The site on this PaaI family thioesterase posed a problem of mixed chemistry: a small, mostly nonpolar patch lay among arginines, a lysine and aspartates. A nanobody had to cover the patch while accommodating the charges around it, any of which could be costly to strip of water. All structures and binding effects described here were computed from modelled interfaces, and none was measured.

Target sequence: MAGLDFLRAIRDGELPPAPISSPMLMRLEEVDDGRVAFSCEPDESLANPLGSVHGGVMCTILDSALGCAAHSTLPVGVGYTSIEIKVSYLRPVQFGAGKLTAIGTVTKRGRRVIFAEGEVLDADGNVVAAASSSLLVFPIT

Starting nanobody: QVQLVESGGGLVQAEGSLRLSCLVSGDVDDIWSMGWYRQAPGKQREFVARIYYDGSTSYADSVRGRFTISKDNSKKTLYLQMGSLQPEDTAVYYCRLDDDDEYWGQGTQVTVSS

Predicted starting complex, target first:
């Protein structure tokens, strides 16, 4: 199953989501060729020690969005892995402020390396975090 | 320099068929994939179909079972066979080629009348 078809099957409930989706309260919402969107509505299970939304939440949903965007461009038998991700936190995120949307987009396709970027939007449409990532592409054999 | 030239668009009645062609010219190394995208008025460009270097294919859900992507390496031509056309398929269709860079054609209009 090519990556686009695989991700669409997850979005449509035909395949189970990645296990991390449940504890991170995130869901794959949109799947296009080189672009995906995840939603996340954090609750207190995702709090840091000071009671705020853990910064790792942004990292996880952005890593998922950027990685899945890359995956959506790949054929059967080709894998990928993130080799770096840089996240910038632009606005604070409060519990109860509604749904976060992480959008990942491939900026450069390649047979060995893919580059992607992404943003997290809050319910009001403000950009609360941004990321860039490079991903290694390899055959699964 | 790489150029992509689409042809084969036109007006067709609903339930009709059309075959698009995309001629690739210029020096191209290590083609990863080729594909078709389309853009209807007032909408964003959307994925239609792709064929990879190994001959495997992917399709948008909206065209699966109706459209077939293929290529002829000797003629340096990508094809899209479109069947069971509906008015919703009306769009400008663009050819795309991915190697180390991304290349786009100028597009060909497909209009499906009801």
């Amino acid at each position: 199953m090519a990556g686009l078809d695989f991700l669409r099957a997850i979005r449509d409930g035909e395949l189970p989501p990645a296990p991390i989706s449940s504890p991170m309260l995130m869901r794959l919402e949109e799947v296009d060729d080189g672009r995906v969107a995840f939603s996340c509505e954090p609750d207190e299970s995702l709090a840091n020690p000071l009671g705020s939304v853990h910064g790792g939440v942004m990292c996880t949903i952005l890593d998922s969005a950027l990685g899945c965007a890359a995956h959506s461009t790949l054929p059967v038998g080709v894998g990928y892995t993130s080799i770096e991700i840089k996240v910038s936190y632009l606005r604070p995120v409060q519990f109860g402020a509604g749904k976060l949307t992480a959008i990942g987009t491939v900026t450069k396709r390649g047979r060995r390396v893919i580059f992607a970027e992404g943003e997290v939007l809050d319910a009001d449409g403000n950009v609360v975090a941004a990321a860039s990532s490079s991903l290694l592409v390899f055959p699964i054999t | 320099q790489v150029q992509l030239v689409e042809s084969g668009g036109g007006l067709v009645q609903a339930e009709g068929s059309l075959r698009l062609s995309c001629l690739v010219s210029g020096d191209v190394d290590d083609i990863w994939s080729m594909g078709w995208y389309r853009q209807a008025p007032g909408k964003q460009r959307e994925f239609v179909a792709r064929i990879y270097y190994d001959g495997s294919t992917s399709y948008a859900d909206s065209v699966r079972g109706r459209f077939t992507i293929s290529k002829d390496n000797s003629k340096k031509t990508l094809y899209l066979q479109m069947g069971s056309l509906q008015p919703e398929d009306t769009a400008v269709y663009y050819c795309r080629l991915d190697d180390d860079d991304e290349y786009w054609g100028q597009g060909t209009q497909v209009t499906v009348s009801s």

Numbering runs sequentially along each chain, with no antibody scheme applied. In the starting model, the binder's Trp32 in CDR1 and Tyr52 in CDR2 shared the patch formed by the target's Thr73, Leu74, Pro75 and Val78. The binder's Asp30, Arg50, Asp61 and Arg64 formed salt bridges with the target's Arg111, Asp33, Arg11 and Asp5, respectively, while CDR3 lay by the target's Lys108 and Arg109. This nanobody was the initial running best, and each design was built on the running best and compared with it.

The first design, p.Arg96Met + p.Asp99Trp in CDR3, was predicted to compromise binding. The binder's Arg96 had rested against the target's Arg109 despite their like charges, and Asp99 had only grazed that residue. Removing a repulsion might have helped, but the model could no longer place the nanobody reliably, and neither change could be blamed separately.

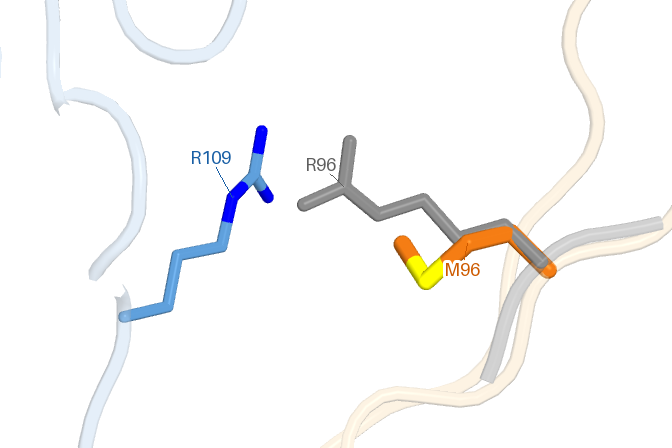
The p.Arg96Met change beside the target's Arg109, with the old side chain in gray, the new one in orange and target residues in blue. The close-ups each come from a single predicted structure, whose polar contacts are dashed; the description keeps to bonds found in a majority of the models.

For p.Asp98Asn, also in CDR3, the computed result was a large loss, with no dependable binding geometry. The binder's Asp98 had scarcely reached the target's Arg109, so direct contacts did not explain this. Asparagine keeps the size but drops the charge, which may have mattered for longer-range attraction to this basic surface or for the shape of the loop.

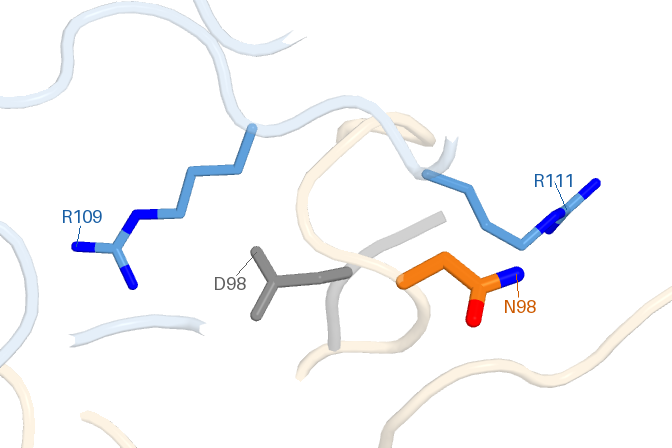
The p.Asp98Asn change with the target's Arg109 and Arg111.

The predicted outcome of p.Asp30Glu was essentially no change. The longer CDR1 side chain only brushed the target's Arg111, where aspartate had made a salt bridge, and the binder's Arg50 lost its hydrogen bond to the backbone of the target's Thr73. Keeping a negative charge nearby may have been enough.

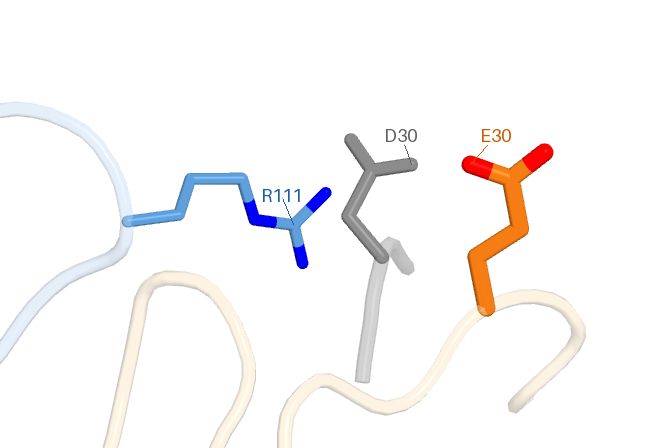
The p.Asp30Glu change with the target's Arg111.

In the modelling, p.Tyr52Trp + p.Asp99Phe appeared to compromise binding severely. The binder's Tyr52 had lain against the target's Thr73, Leu74 and Pro75 and hydrogen-bonded to the Thr73 backbone; now no convincing arrangement emerged. The indole may have been too large, or the lost Asp99 charge near the target's Arg109 may have mattered, but the pair could not distinguish these.

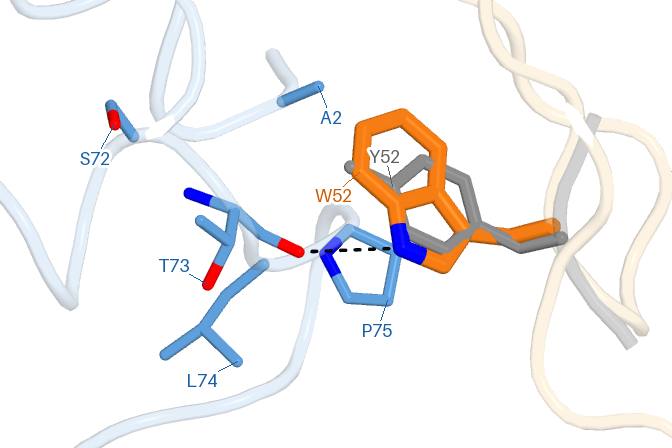
The p.Tyr52Trp change with the target's Thr73, Leu74 and Pro75.

With p.Arg50Ser in CDR2, predicted binding came out level with the running best. Serine made no lasting contact, giving up the salt bridge to the target's Asp33 and the hydrogen bond to its Thr73 backbone. It also removed a positive charge from beside the target's Arg109, so the costs and the relief plausibly cancelled.

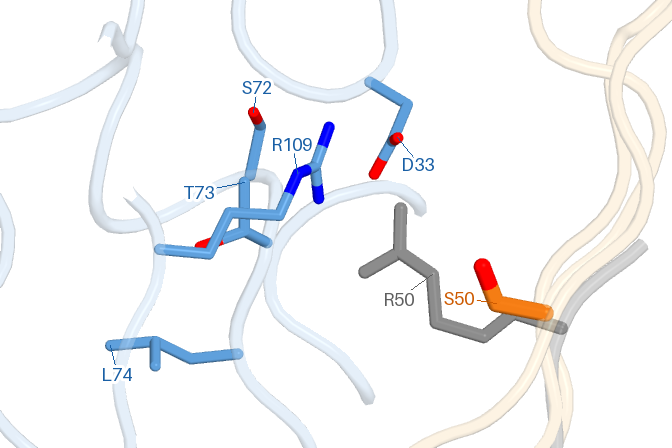
The p.Arg50Ser change with the target's Asp33, Thr73 and Arg109.

At the same position, p.Arg50Gly brought a computed loss and left the nanobody without a well-defined placement. Since serine had surrendered the same arginine contacts harmlessly, their removal was an unlikely explanation. Glycine lacks a beta carbon and frees the backbone, which may have loosened the start of CDR2.

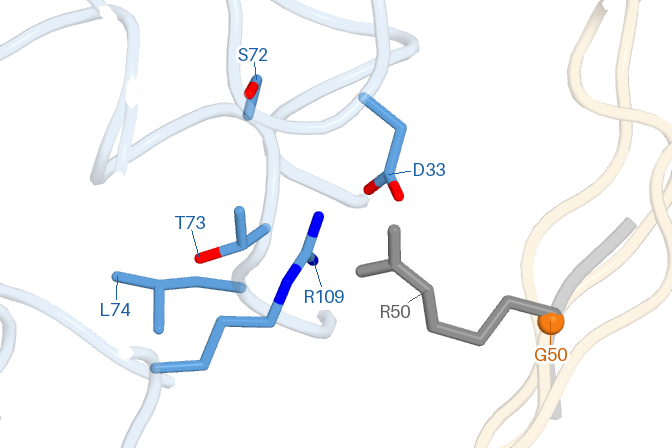
The p.Arg50Gly change with the target's Asp33, Thr73 and Arg109.

The CDR2 pair p.Tyr52His + p.Tyr59Phe appeared neutral in the prediction. The smaller histidine ring still covered the target's Leu74 and Pro75 but lost Thr73. The binder's Phe59 made a backbone hydrogen bond to the target's Arg8, which Tyr59 had hardly touched. Elsewhere, the binder's Arg64 lost its salt bridge to the target's Asp5, and Arg96 came off the target's Arg109. Gains and losses may have offset each other.

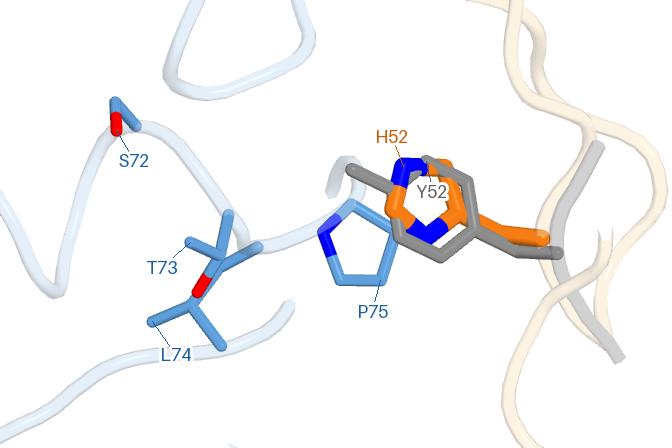
The p.Tyr52His change with the target's Thr73, Leu74 and Pro75.

Modelled binding for p.Arg50Gly + p.Tyr52Gln fell far below the running best, and no reliable complex was found. Glycine alone had cost less, suggesting that a flexible, polar glutamine added to the damage by replacing the ring that covered the target's Leu74 and Pro75.

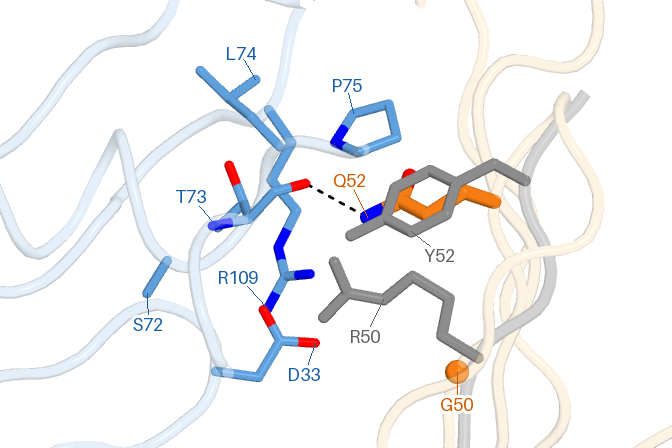
The p.Arg50Gly + p.Tyr52Gln changes with the target's Asp33, Thr73, Leu74, Pro75 and Arg109.

The predicted outcome of p.Tyr52Phe + p.Ser58Thr was a large improvement, and this design became the running best. The binder's Phe52 kept the packing on the target's Thr73, Leu74 and Pro75 without the hydroxyl's hydrogen bond. Its Thr58, with an extra methyl group, settled against the target's helical Leu4, whereas serine had only skimmed Ala2 and Asp5. Hydrogen bonds from the binder's Tyr37 to the target's Asp33 and from Arg50 to the Thr73 backbone disappeared. Better nonpolar fit seemed to outweigh them, though this design alone could not divide the credit.

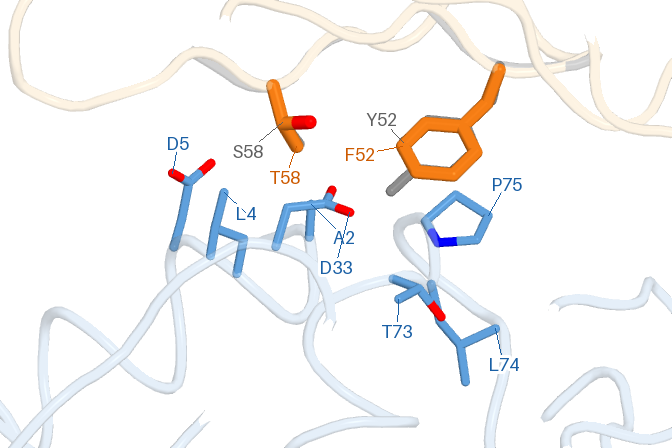
The p.Tyr52Phe + p.Ser58Thr changes with the target's Leu4, Thr73, Leu74 and Pro75.

On this new background, p.Thr58Ile appeared to weaken computed binding. Isoleucine still met the target's Leu4, and the binder's Tyr37 even regained its hydrogen bond to Asp33, so the contacts offered no clear reason. A larger, wholly nonpolar side chain may have been less comfortable near the target's aspartates.

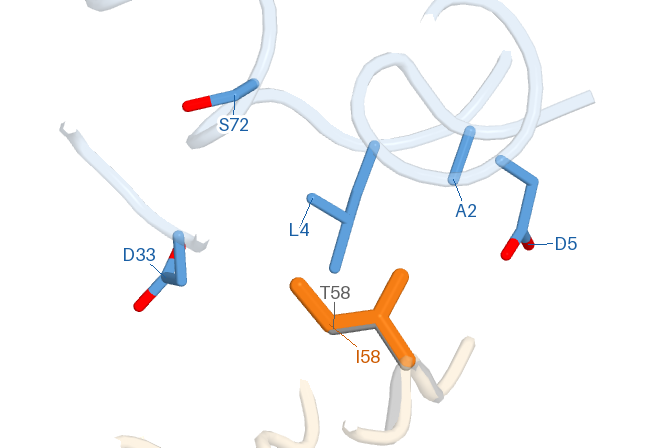
The p.Thr58Ile change with the target's Leu4, Asp5 and Asp33.

For p.Ser56Leu in CDR2, the prediction was a loss relative to the running best. Serine had been at the fringe of the target's Pro75; leucine pressed against both Pro75 and Ala2, and the binder's Asp100 gained a salt bridge to the target's Arg112. The loss despite these added contacts remained unexplained.

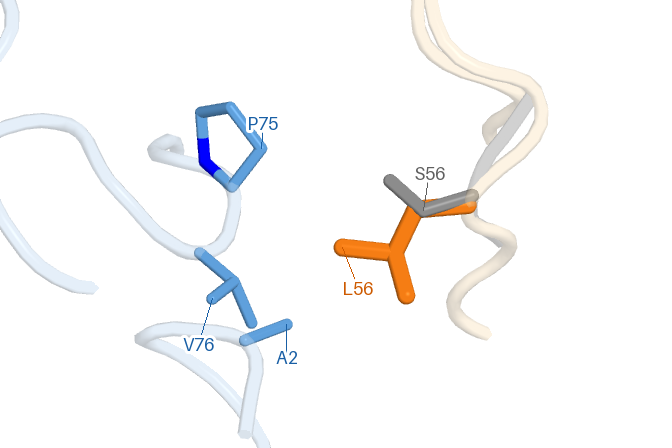
The p.Ser56Leu change with the target's Ala2, Pro75 and Val76.

The expected effect of p.Tyr59Glu + p.Asp99Trp was also a loss. The binder's Glu59 kept the hydrogen bond to the target's Arg8 that Tyr59 made in the running best, as a backbone interaction could. Trp99 found no steady partner, where aspartate had just reached the target's Arg111. Every design with an aromatic at 99 had fared worse, but always alongside another change.

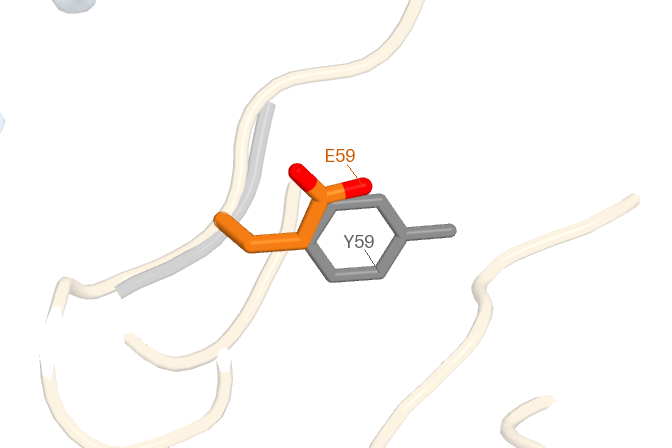
The p.Tyr59Glu change, with no target residue close enough to be drawn.

The reversion p.Phe52Tyr was predicted to compromise binding, although it restored the hydrogen bond to the backbone of the target's Thr73 and kept the packing on Thr73, Leu74 and Pro75. With Thr58 held constant, this isolated a benefit of phenylalanine. The hydroxyl's bond perhaps failed to repay the cost of removing it from water.

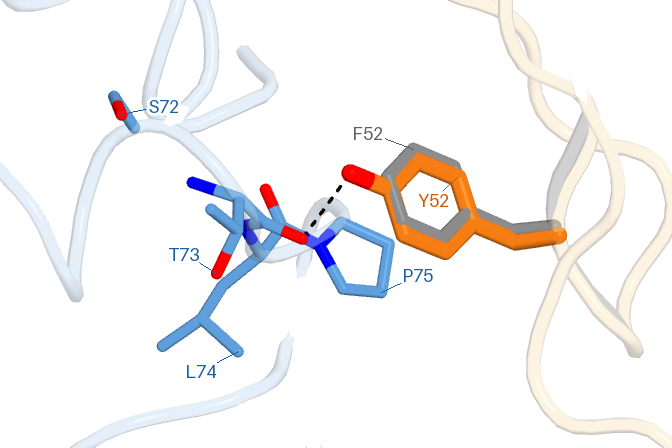
The p.Phe52Tyr change with the target's Thr73, Leu74 and Pro75.

With p.Trp32Asp in CDR1, the computed result was a gain, making this the running best. Tryptophan had lain across the target's Pro75, Val78 and Arg111; aspartate instead formed a salt bridge with Arg109. The binder's Arg96 no longer crowded that arginine, while Phe47 and Asp61 lost their packing on the target's Leu4 and Arg8, respectively. Pairing the charge of Arg109 was apparently worth more than the indole's surface.

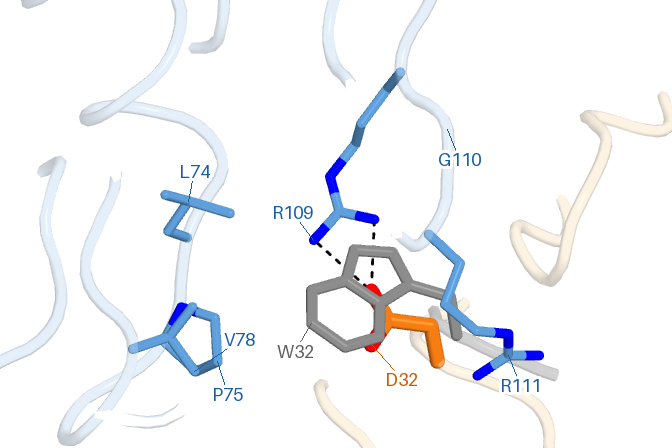
The p.Trp32Asp change with the target's Pro75, Val78, Arg109 and Arg111.

The predicted outcome of p.Thr58Tyr was a large loss. Threonine had fitted against the target's Leu4, but with tyrosine the model found no trustworthy placement. Together with the milder isoleucine result, this suggested limited room beside that helix.

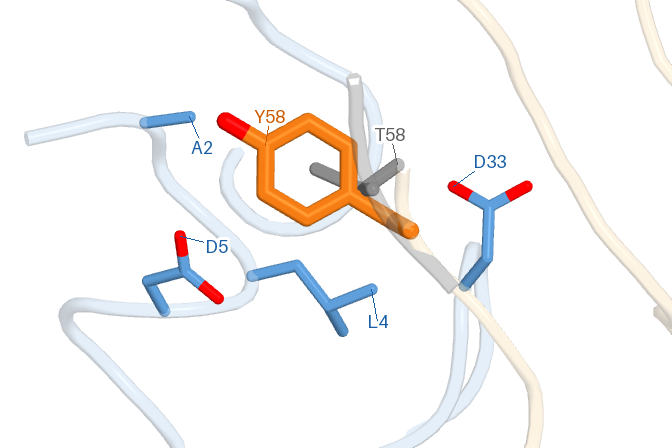
The p.Thr58Tyr change with the target's Ala2, Leu4, Asp5 and Asp33.

In the calculations, p.Asp32Leu + p.Phe52Tyr appeared to compromise binding heavily, and the complex became ill-defined. Leucine could not keep the salt bridge to the target's Arg109, and tyrosine returned a hydroxyl to the patch around Thr73. Tyrosine alone had cost less on the earlier background, so both changes probably contributed.

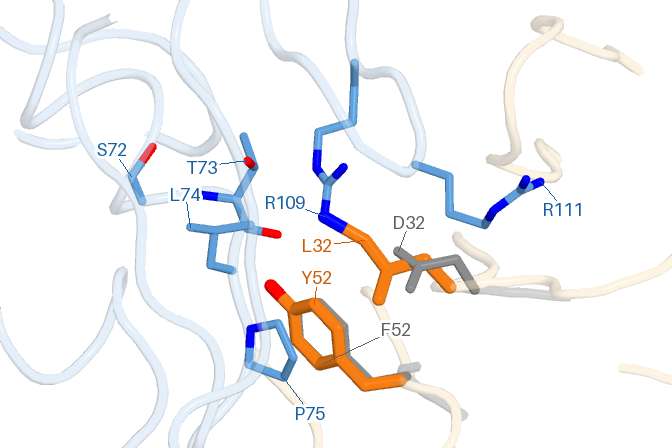
The p.Asp32Leu + p.Phe52Tyr changes with the target's Thr73, Leu74, Pro75 and Arg109.

For p.Arg96Val, modelled binding showed a loss. The binder's Arg96 by now had only a glancing contact with the target's Arg109, and valine had no steady contact. However, the binder's Asp101 lost its salt bridge to the target's Lys108. Arginine may have helped organize the acidic CDR3, which would also fit the earlier design containing methionine there.

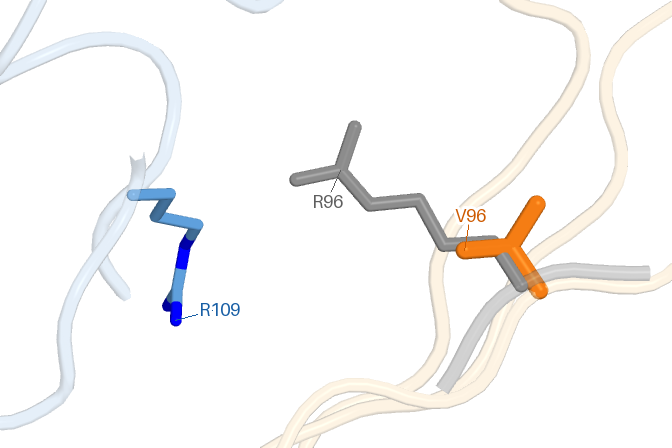
The p.Arg96Val change with the target's Arg109.

The best design overall carried p.Trp32Asp + p.Tyr52Phe + p.Ser58Thr. It was predicted to bind far better than the starting nanobody, with moderate confidence in its modelled interface.

Final nanobody: QVQLVESGGGLVQAEGSLRLSCLVSGDVDDIDSMGWYRQAPGKQREFVARIFYDGSTTYADSVRGRFTISKDNSKKTLYLQMGSLQPEDTAVYYCRLDDDDEYWGQGTQVTVSS

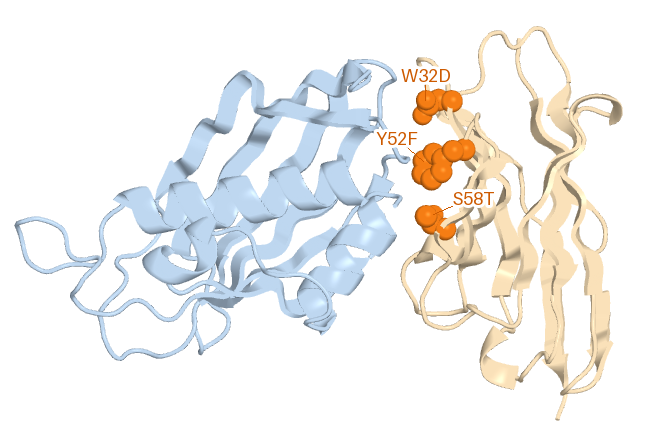
The whole final complex, with the target in pale blue, the binder in pale orange and the side chains that differ from the start as orange spheres.

For this target, the predictions favored a compact nonpolar contact flanked by acidic side chains. On the binder, that meant phenylalanine at 52 over the target's Thr73, Leu74 and Pro75, a small residue such as threonine at 58 against Leu4, and aspartate at 32 paired with Arg109. The binder's Asp61 met the target's Arg8 and Arg11, Asp100 met Arg111, Asp101 met Lys108 and Phe47 lay against Asp33, although none of those binder positions was varied. Binder positions 30 and 59 contributed backbone hydrogen bonds, to Arg111 and Arg8, and Arg50 paired with Asp33 but had tolerated serine earlier in the run. The predictions also favored keeping the binder's Asp98 and Arg96 despite their slight contacts. They argued against glycine at 50, a hydroxyl on the ring at 52, added bulk at 56 or 58 and, less certainly, aromatics at 99.